The target is PksB, a putative zinc-dependent hydrolase of bacterial polyketide biosynthesis: MNSFQVYQLKLKSMFFKNYCYIIMDTATKQTAIVDPAWELDTIELLLNKINADLVMILLTHSHFDHVNLVNPLLKKYNPQVVMSAKEIDYYKFACNNLMPIAHDDLLTVGDTKIKCLLTPGHTAGSACFLLSDCLFTGDTIFIEGCGMCDANGGNPAEMYNSIQLIKNTVSPDVLIYPAHSYGKAPGYPLNYLLKENIYFQIDKREHFIAFRMRKNQNNLFTFY

The starting design was a 64-residue minibinder: IDAEELTDESLELLRRRVSELFGDSSEELLDIVARMFPKFVARHGAGKTLDEAIEDFQEYLFRL

Predicted structure:
């Protein structure tokens, strides 16, 4: 069976909806949480049910809907908090126990290894977290799209480069776990995105930028 | 409408309507986007006219 377990939580507050993920090393019960937001009680209930030892928070980026439970979780569990050095530096993100990471850094949670991929574009220092068979992508890629690049620190040319990096370094069998959905549930293999996600099919940088930054994107906040 | 019912005229109408979304897009980008439409129709086109399917596709593109 698997040396780690992934738990998917769909969490919400009013009109915000986010996927938060819990990764538990089965041998040690040491546990990481990805982008904790909104529903502290729901997260705590699951951590207690599975007897998890929360030791790490993995932050894909610093937007509020990915980080708003960092301080409550620090108070209760005192985990290490992981964010890319680029994200920390650009947005001046601060909290207790903050550990900066760089591209290709390797994290350990019990016996489970987690590889950090620096994938800027949605934000200046967005990151993805890679395990043996799954990739936690935050707002870099979704099953059917990619993150917007027009806010402070966003850059569509860097998003293009980050998507090429994912195409070239991540196995097609790896399951994609994004922070948001446009309708397709998380957990499709990268091979599905190669075939069905337009951002993986646009070969030229200039065309990628033109499509990502297309007019009339204001209706893009209909996450499921 | 069924994806097998799409003609060259249907795809030309689609290209014109989609190009309005992108401004000064190249023919290469329009080709990439247009190749999505038959799959979209196969999944979502039942009971729709061509115009309705194109409008639905434009809405779908906005979300991507």
């Amino acid at each position: 069976m698997n040396s780690f377990q992934v738990y998917q939580l769909k969490l919400k507050s009013m009109f915000f909806k986010n996927y938060c993920y819990i990764i538990m090393d089965t041998a040690t019960k040491q546990t990481a949480i990805v982008d904790p937001a909104w529903e502290l009680d729901t997260i705590e209930l699951l951590l207690n049910k599975i007897n998890a030892d929360l030791v790490m928070i993995l932050l894909t980026h610093s937007h509020f809907d990915h980080v708003n439970l960092v301080n409550p979780l620090l108070k209760k569990y005192n985990p290490q908090v992981v964010m890319s050095a680029k994200e920390i530096d650009y947005y001046k993100f601060a909290c207790n126990n903050l550990m900066p990471i760089a591209h290709d850094d390797l994290l350990t949670v019990g016996d489970t290894k987690i590889k950090c991929l620096l994938t800027p574009g949605h934000t200046a220092g967005s990151a993805c977290f890679l395990l043996s068979d799954c990739l936690f992508t935050g707002d870099t890629i979704f099953i059917e799209g990619c993150g917007m690049c027009d806010a402070n620190g966003g850059n569509p040319a860097e998003m293009y480069n980050s998507i090429q990096l994912i195409k070239n370094t991540v196995s097609p069998d790896v399951l994609i776990y994004p922070a948001h959905s446009y309708g397709k549930a998380p957990g499709y293999p990268l091979n599905y995105l190669l075939k069905e996600n337009i951002y993986f099919q646009i070969d030229k940088r200039e065309h990628f930028i033109a499509f990502r930054m297309r007019k009339n994107q204001n209706n893009l906040f209909t996450f499921y | 409408i069924d994806a097998e019912e799409l003609t060259d005229e249907s795809l030309e109408l689609l290209r014109r309507r989609v190009s309005e979304l992108f401004g000064d897009s190249s023919e290469e980008l329009l080709d990439i986007v247009a190749r999505m439409f038959p799959k979209f129709v196969a999944r979502h086109g039942a009971g729709k006219t061509l115009d309705e399917a194109i409008e639905d596709f434009q809405e779908y593109l906005f979300r991507l």

The site centred on a hydrophobic patch formed by the target's Ile198, Ile202 and Phe211, with Glu144, Glu196, Lys204, His207 and a loop containing Arg214 nearby. The binder's second helix covered the patch, while its first and third helices reached that loop. Below, residues with three-digit numbers belong to the target and the others to the binder. All structures and outcomes were computed, and none was measured in a laboratory.

## Step 1: Position 64

Following the mutation of leucine 64 to isoleucine, the binder was predicted to bind the target more strongly. This C-terminal residue kept its backbone hydrogen bonds to Tyr199 and Arg212 and still lay against Glu144, but exchanged Phe211 for Tyr182. Branching closer to the backbone may suit that space better. The variant became the running best.

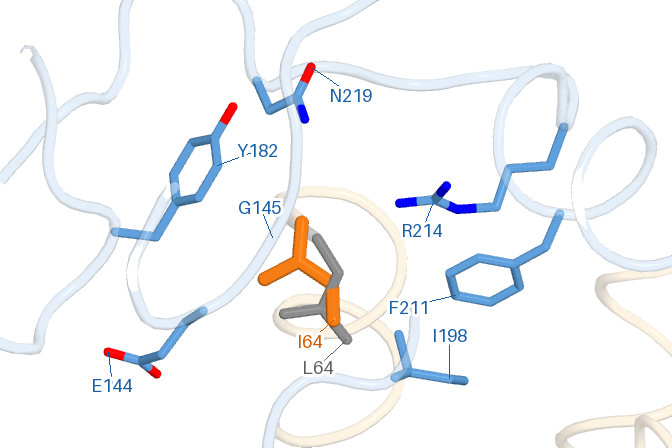
Leucine 64 (gray, old) to isoleucine (orange, new), with target residues in blue, including Glu144, Tyr182 and Phe211. Dashes in these pictures mark polar contacts in a single prediction; the text follows the consensus of the predictions, so the two can differ.

## Step 2: Position 39

For the lysine 39 to tryptophan variant, modelled binding was far worse. Lys39, on the second helix, had formed a salt bridge with Glu196, whereas the variant could not be placed reliably on the target. Lost charge, added bulk or both could be responsible. Lysine stayed.

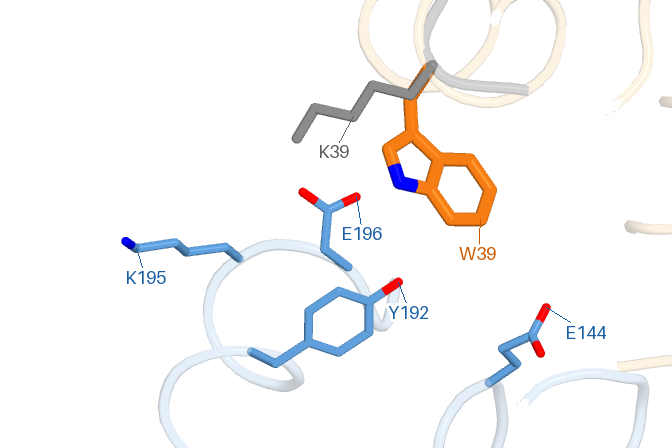
Lysine 39 to tryptophan, laid onto the earlier design's pose, with the target's Tyr192, Lys195 and Glu196.

## Step 3: Position 64

The isoleucine 64 to histidine variant was expected to bind much less tightly than the running best, and was dropped. Isoleucine had rested against Glu144 and Tyr182, but with histidine no dependable binding mode emerged. A polar ring probably fits poorly where both aliphatic side chains had been accommodated.

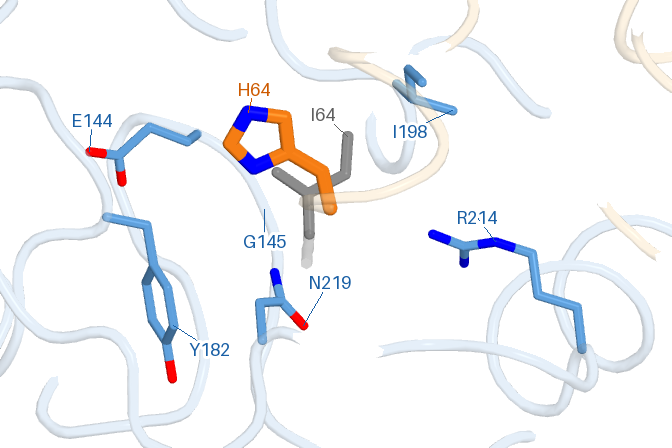
Isoleucine 64 to histidine, with the target's Glu144, Tyr182 and Ile198.

## Step 4: Positions 21 and 62

Here leucine 21 to tyrosine was paired with phenylalanine 62 to alanine, and predicted binding was greatly enhanced. On the first helix, Leu21 had made no lasting contact, while Tyr21 lay against Asn216 and hydrogen-bonded to it through the binder's backbone. On the third helix, Phe62 had touched that same asparagine and made a backbone hydrogen bond to Asn219. The backbone of Ala62 bonded instead to Arg214 and the backbone of Asn218.

One aromatic ring may have taken over from the other, letting the target loop settle against the third helix, but neither mutation was tested alone. Both were carried forward.

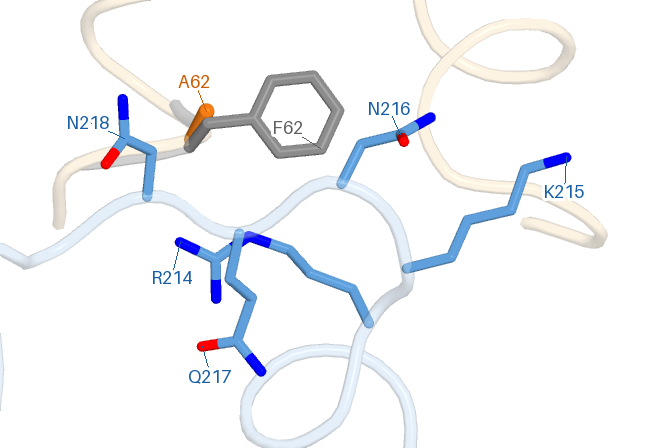
Phenylalanine 62 to alanine, with target residues Arg214 through Asn218.

## Step 5: Position 26

After serine 26 was changed to glutamine, computed binding was much weaker. Ser26, in the loop before the second helix, had sat snugly against His207, but glutamine only grazed His207 and Ala210. Nearby Glu28 also lost contacts with Ile202 and Asp203, suggesting that the longer side chain disturbed this corner. Serine was retained.

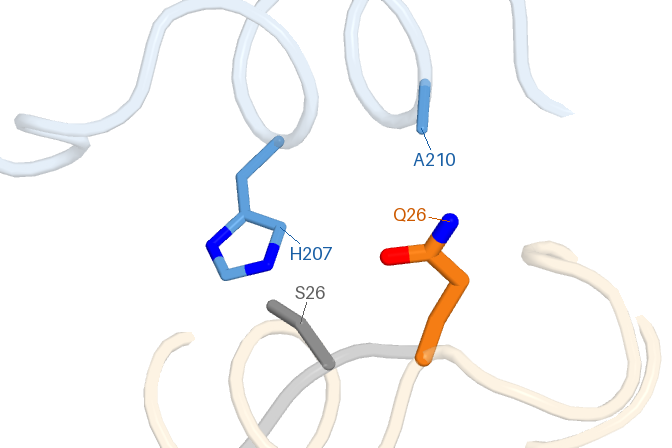
Serine 26 to glutamine, with the target's His207 and Ala210.

## Step 6: Positions 61 and 64

For the variant combining leucine 61 to aspartate with isoleucine 64 to lysine, predicted binding was far worse. The backbone of Leu61, on the third helix, had bonded to Arg214, and Ile64 had met Glu144 and Tyr182. The variant's position on the target was too uncertain to assign contacts. Charges may be costly at these hydrophobic positions, though their effects could not be separated. Neither was kept.

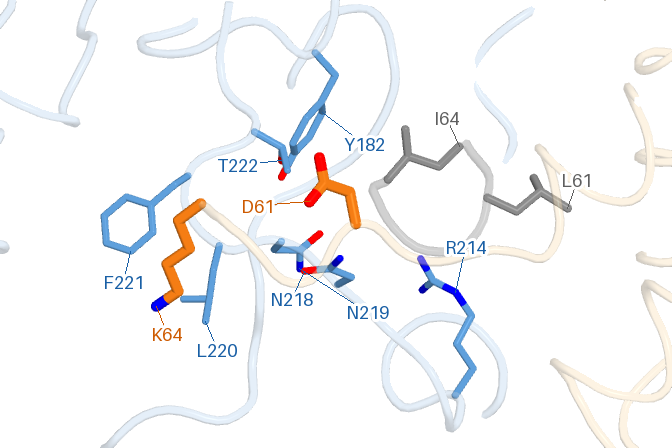
Isoleucine 64 to lysine and leucine 61 to aspartate, laid onto the earlier design's pose, with the target's Tyr182, Arg214 and Asn218 through Thr222.

## Step 7: Position 43

Taken alone, arginine 43 to valine was expected to leave binding about as tight as in the running best. Arg43, on the second helix, had formed a salt bridge with Glu196 but also sat near the like-charged Lys184. Valine made no persistent contact, so losing an attraction and a repulsion together may have balanced out. Arginine remained.

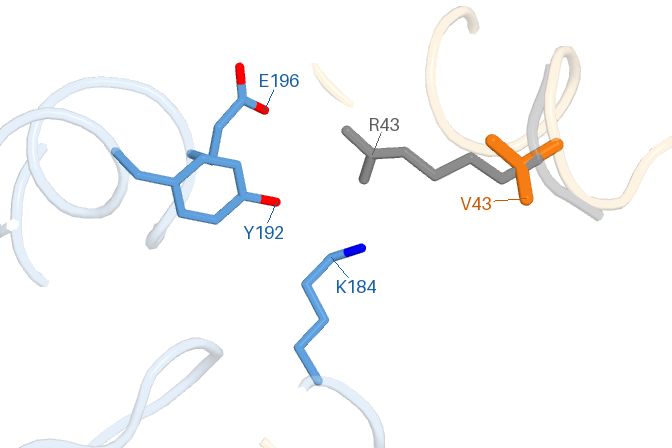
Arginine 43 to valine, with the target's Lys184, Tyr192 and Glu196.

## Step 8: Position 61

This step examined leucine 61 to phenylalanine, which sharply diminished modelled binding. The backbone hydrogen bond to Arg214 survived, and the ring added contacts with Ile198 and Phe211. However, Leu29 lost Ile198, and Ala62 lost its bond to Arg214. The larger residue seems to have gained contact at its neighbours' expense, and leucine stayed.

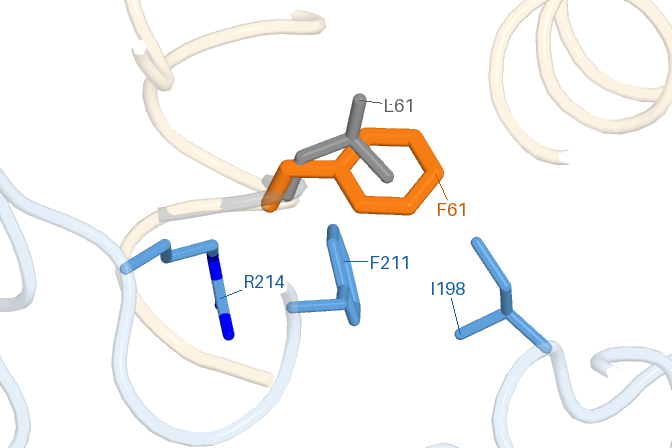
Leucine 61 to phenylalanine, with the target's Ile198, Phe211 and Arg214.

## Step 9: Position 20

Following glutamate 20 to glutamine, the binder was predicted to bind more weakly. Both versions of this first-helix residue only brushed Lys215, although Glu28 lost a hydrogen bond to the backbone of Lys204. Longer-range attraction to Lys215 might matter, but the contacts offered no clear explanation. Glutamate was kept.

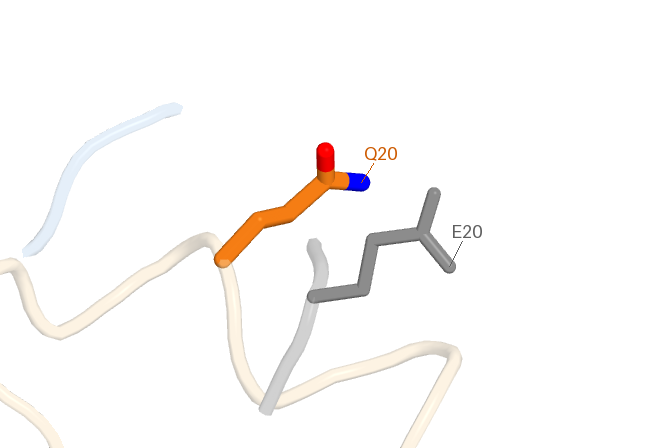
Glutamate 20 to glutamine, with no target residue close enough to be drawn.

## Step 10: Positions 23 and 60

For the variant with glycine 23 to serine and tyrosine 60 to methionine, computed binding was far worse. Loop residue 23 skimmed Lys215 in either form. Tyr60, on the third helix, had both leaned on Glu144 and hydrogen-bonded to it, and methionine did neither. That loss is a plausible cause, but so is altered loop geometry without glycine, since Ser26 also drew away from His207. Both mutations were discarded.

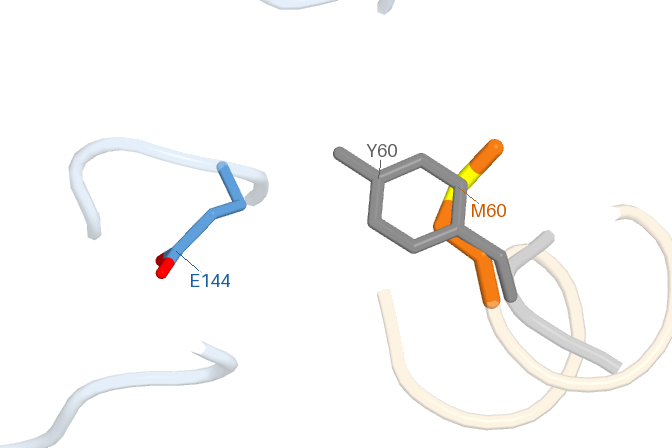
Tyrosine 60 to methionine, with the target's Glu144.

## Step 11: Position 22

On its own, phenylalanine 22 to aspartate was expected to give looser binding than the running best. The first-helix ring had lain against Arg214, whereas aspartate scarcely reached Asn216, and Ala62 lost its bond to Arg214. That arginine appears to favor a broad packing surface here over a short acidic partner. Phenylalanine stayed.

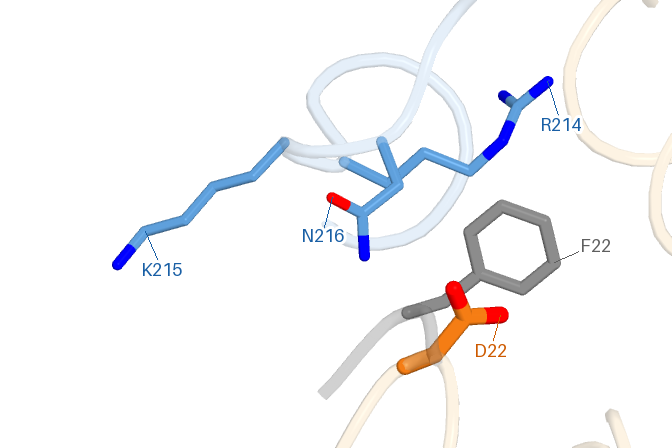
Phenylalanine 22 to aspartate, with the target's Arg214, Lys215 and Asn216.

## Step 12: Position 24

Here aspartate 24 was mutated to leucine, and predicted binding was enhanced. The loop aspartate had no stable partner on the target, while leucine settled against Ala210 and Phe211, probably extending the buried hydrophobic surface. Glu28 also recovered a salt bridge with Lys204 while leaving Ile202 and Asp203, and the backbones of Phe22 and Lys215 formed a hydrogen bond. This became the running best.

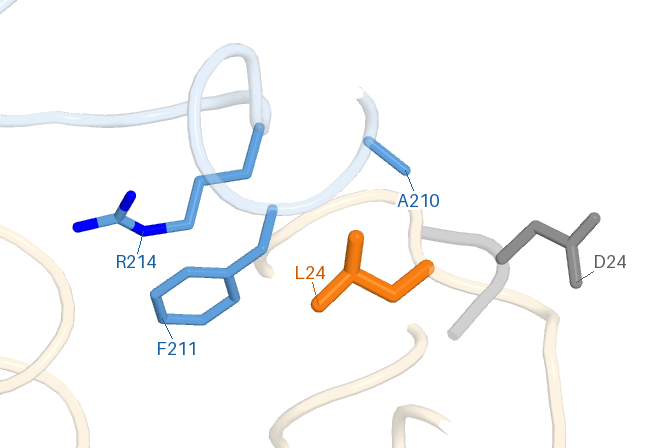
Aspartate 24 to leucine, with the target's Ala210, Phe211 and Arg214.

## Step 13: Position 57

After phenylalanine 57 was changed to tyrosine, modelled binding was about as strong as before. Neither ring at this third-helix position consistently touched the target, so the added hydroxyl presumably had little to contribute. It was not carried forward.

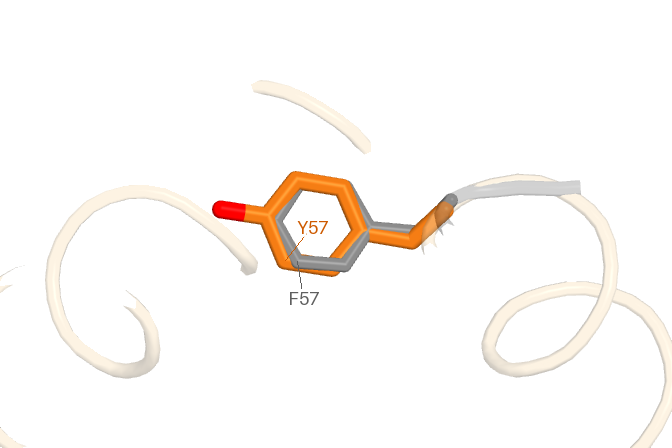
Phenylalanine 57 to tyrosine, with no target residue near enough to appear.

## Step 14: Positions 29 and 61

For the variant joining leucine 29 to phenylalanine with leucine 61 to serine, predicted binding was far worse. Leu29, on the second helix, had nestled among Ile202, His207 and Phe211, but phenylalanine made only glancing contact with Phe211. Ser61 kept the backbone bond to Arg214, while Ser26 and Glu28 lost their polar links to His207 and Lys204. Excess bulk at 29, lost hydrophobic support at 61, or both may have shifted the binder. Both leucines stayed.

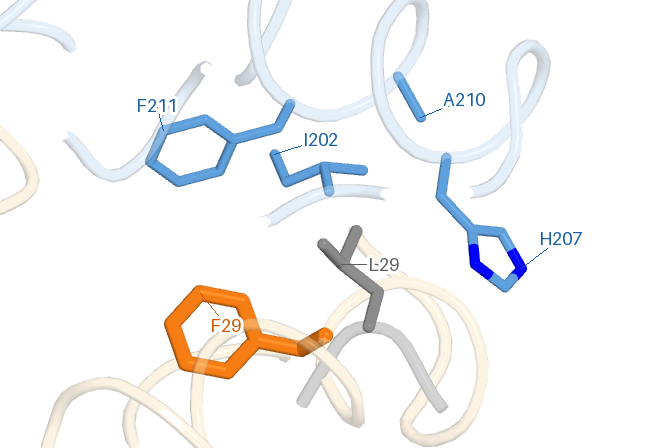
Leucine 29 to phenylalanine, with the target's Ile202, His207, Ala210 and Phe211.

## Step 15: Positions 43 and 61

Taken together, arginine 43 to histidine and leucine 61 to aspartate were expected to give much looser binding than the running best. His43 lost the salt bridge with Glu196. Asp61 kept its backbone bond to Arg214, but neighbouring Tyr60 and Ala62 lost hydrogen bonds to Glu144 and Asn218. Since valine had been tolerated at 43, aspartate is the likelier cause, though it was never tested alone. Neither mutation was kept.

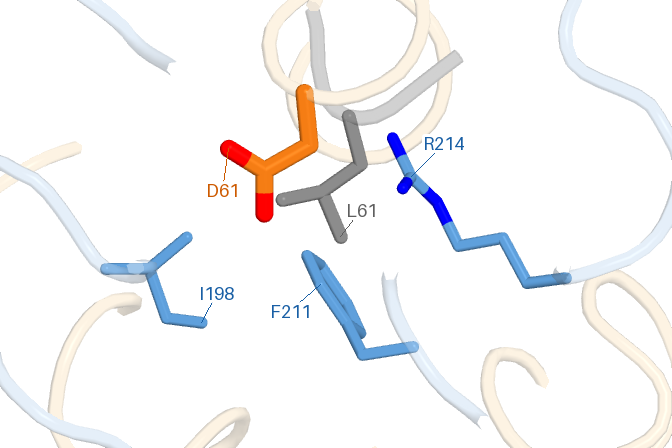
Leucine 61 to aspartate, with the target's Ile198, Phe211 and Arg214.

## The best design and what the predictions favor

The best design came from step 12 and carried Tyr21, Leu24, Ala62 and Ile64. It was predicted to bind far better than the start, with a confidently modelled interface.

Its sequence was: IDAEELTDESLELLRRRVSEYFGLSSEELLDIVARMFPKFVARHGAGKTLDEAIEDFQEYLARI

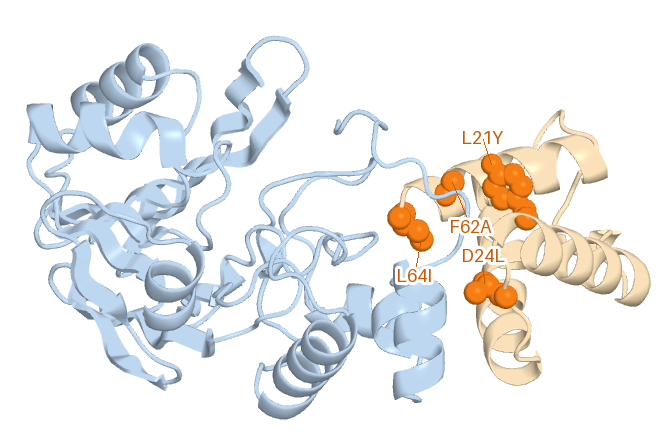
The whole final complex, with the target in pale blue, the binder in pale orange and side chains that differ from the start as orange spheres.

The predictions favor moderately sized hydrophobic side chains over the target's Ile198, Ile202 and Phe211. Binder residues Leu29, Ile32, Val33 and Met36 supplied these, and Leu24 extended the cover to Ala210. Around them, the favored arrangement has a small serine at 26 beside His207, Glu28 facing Lys204, and Lys39 facing Glu196. Along the target loop from Arg214 to Asn218, it has an aromatic residue at 22, Tyr21 together with Ala62, and a backbone positioned for hydrogen bonding. Near Glu144, it has Tyr60 and a branched aliphatic residue at 64, preferably isoleucine.

The predictions argue against tryptophan at 39, histidine at 64, aspartate at 22, and glutamine at 20 or 26. They also favor keeping Leu61, since every variant replacing it fared far worse, although only phenylalanine was tested alone. Positions 43 and 57 tolerated valine and tyrosine respectively and may leave room for variation.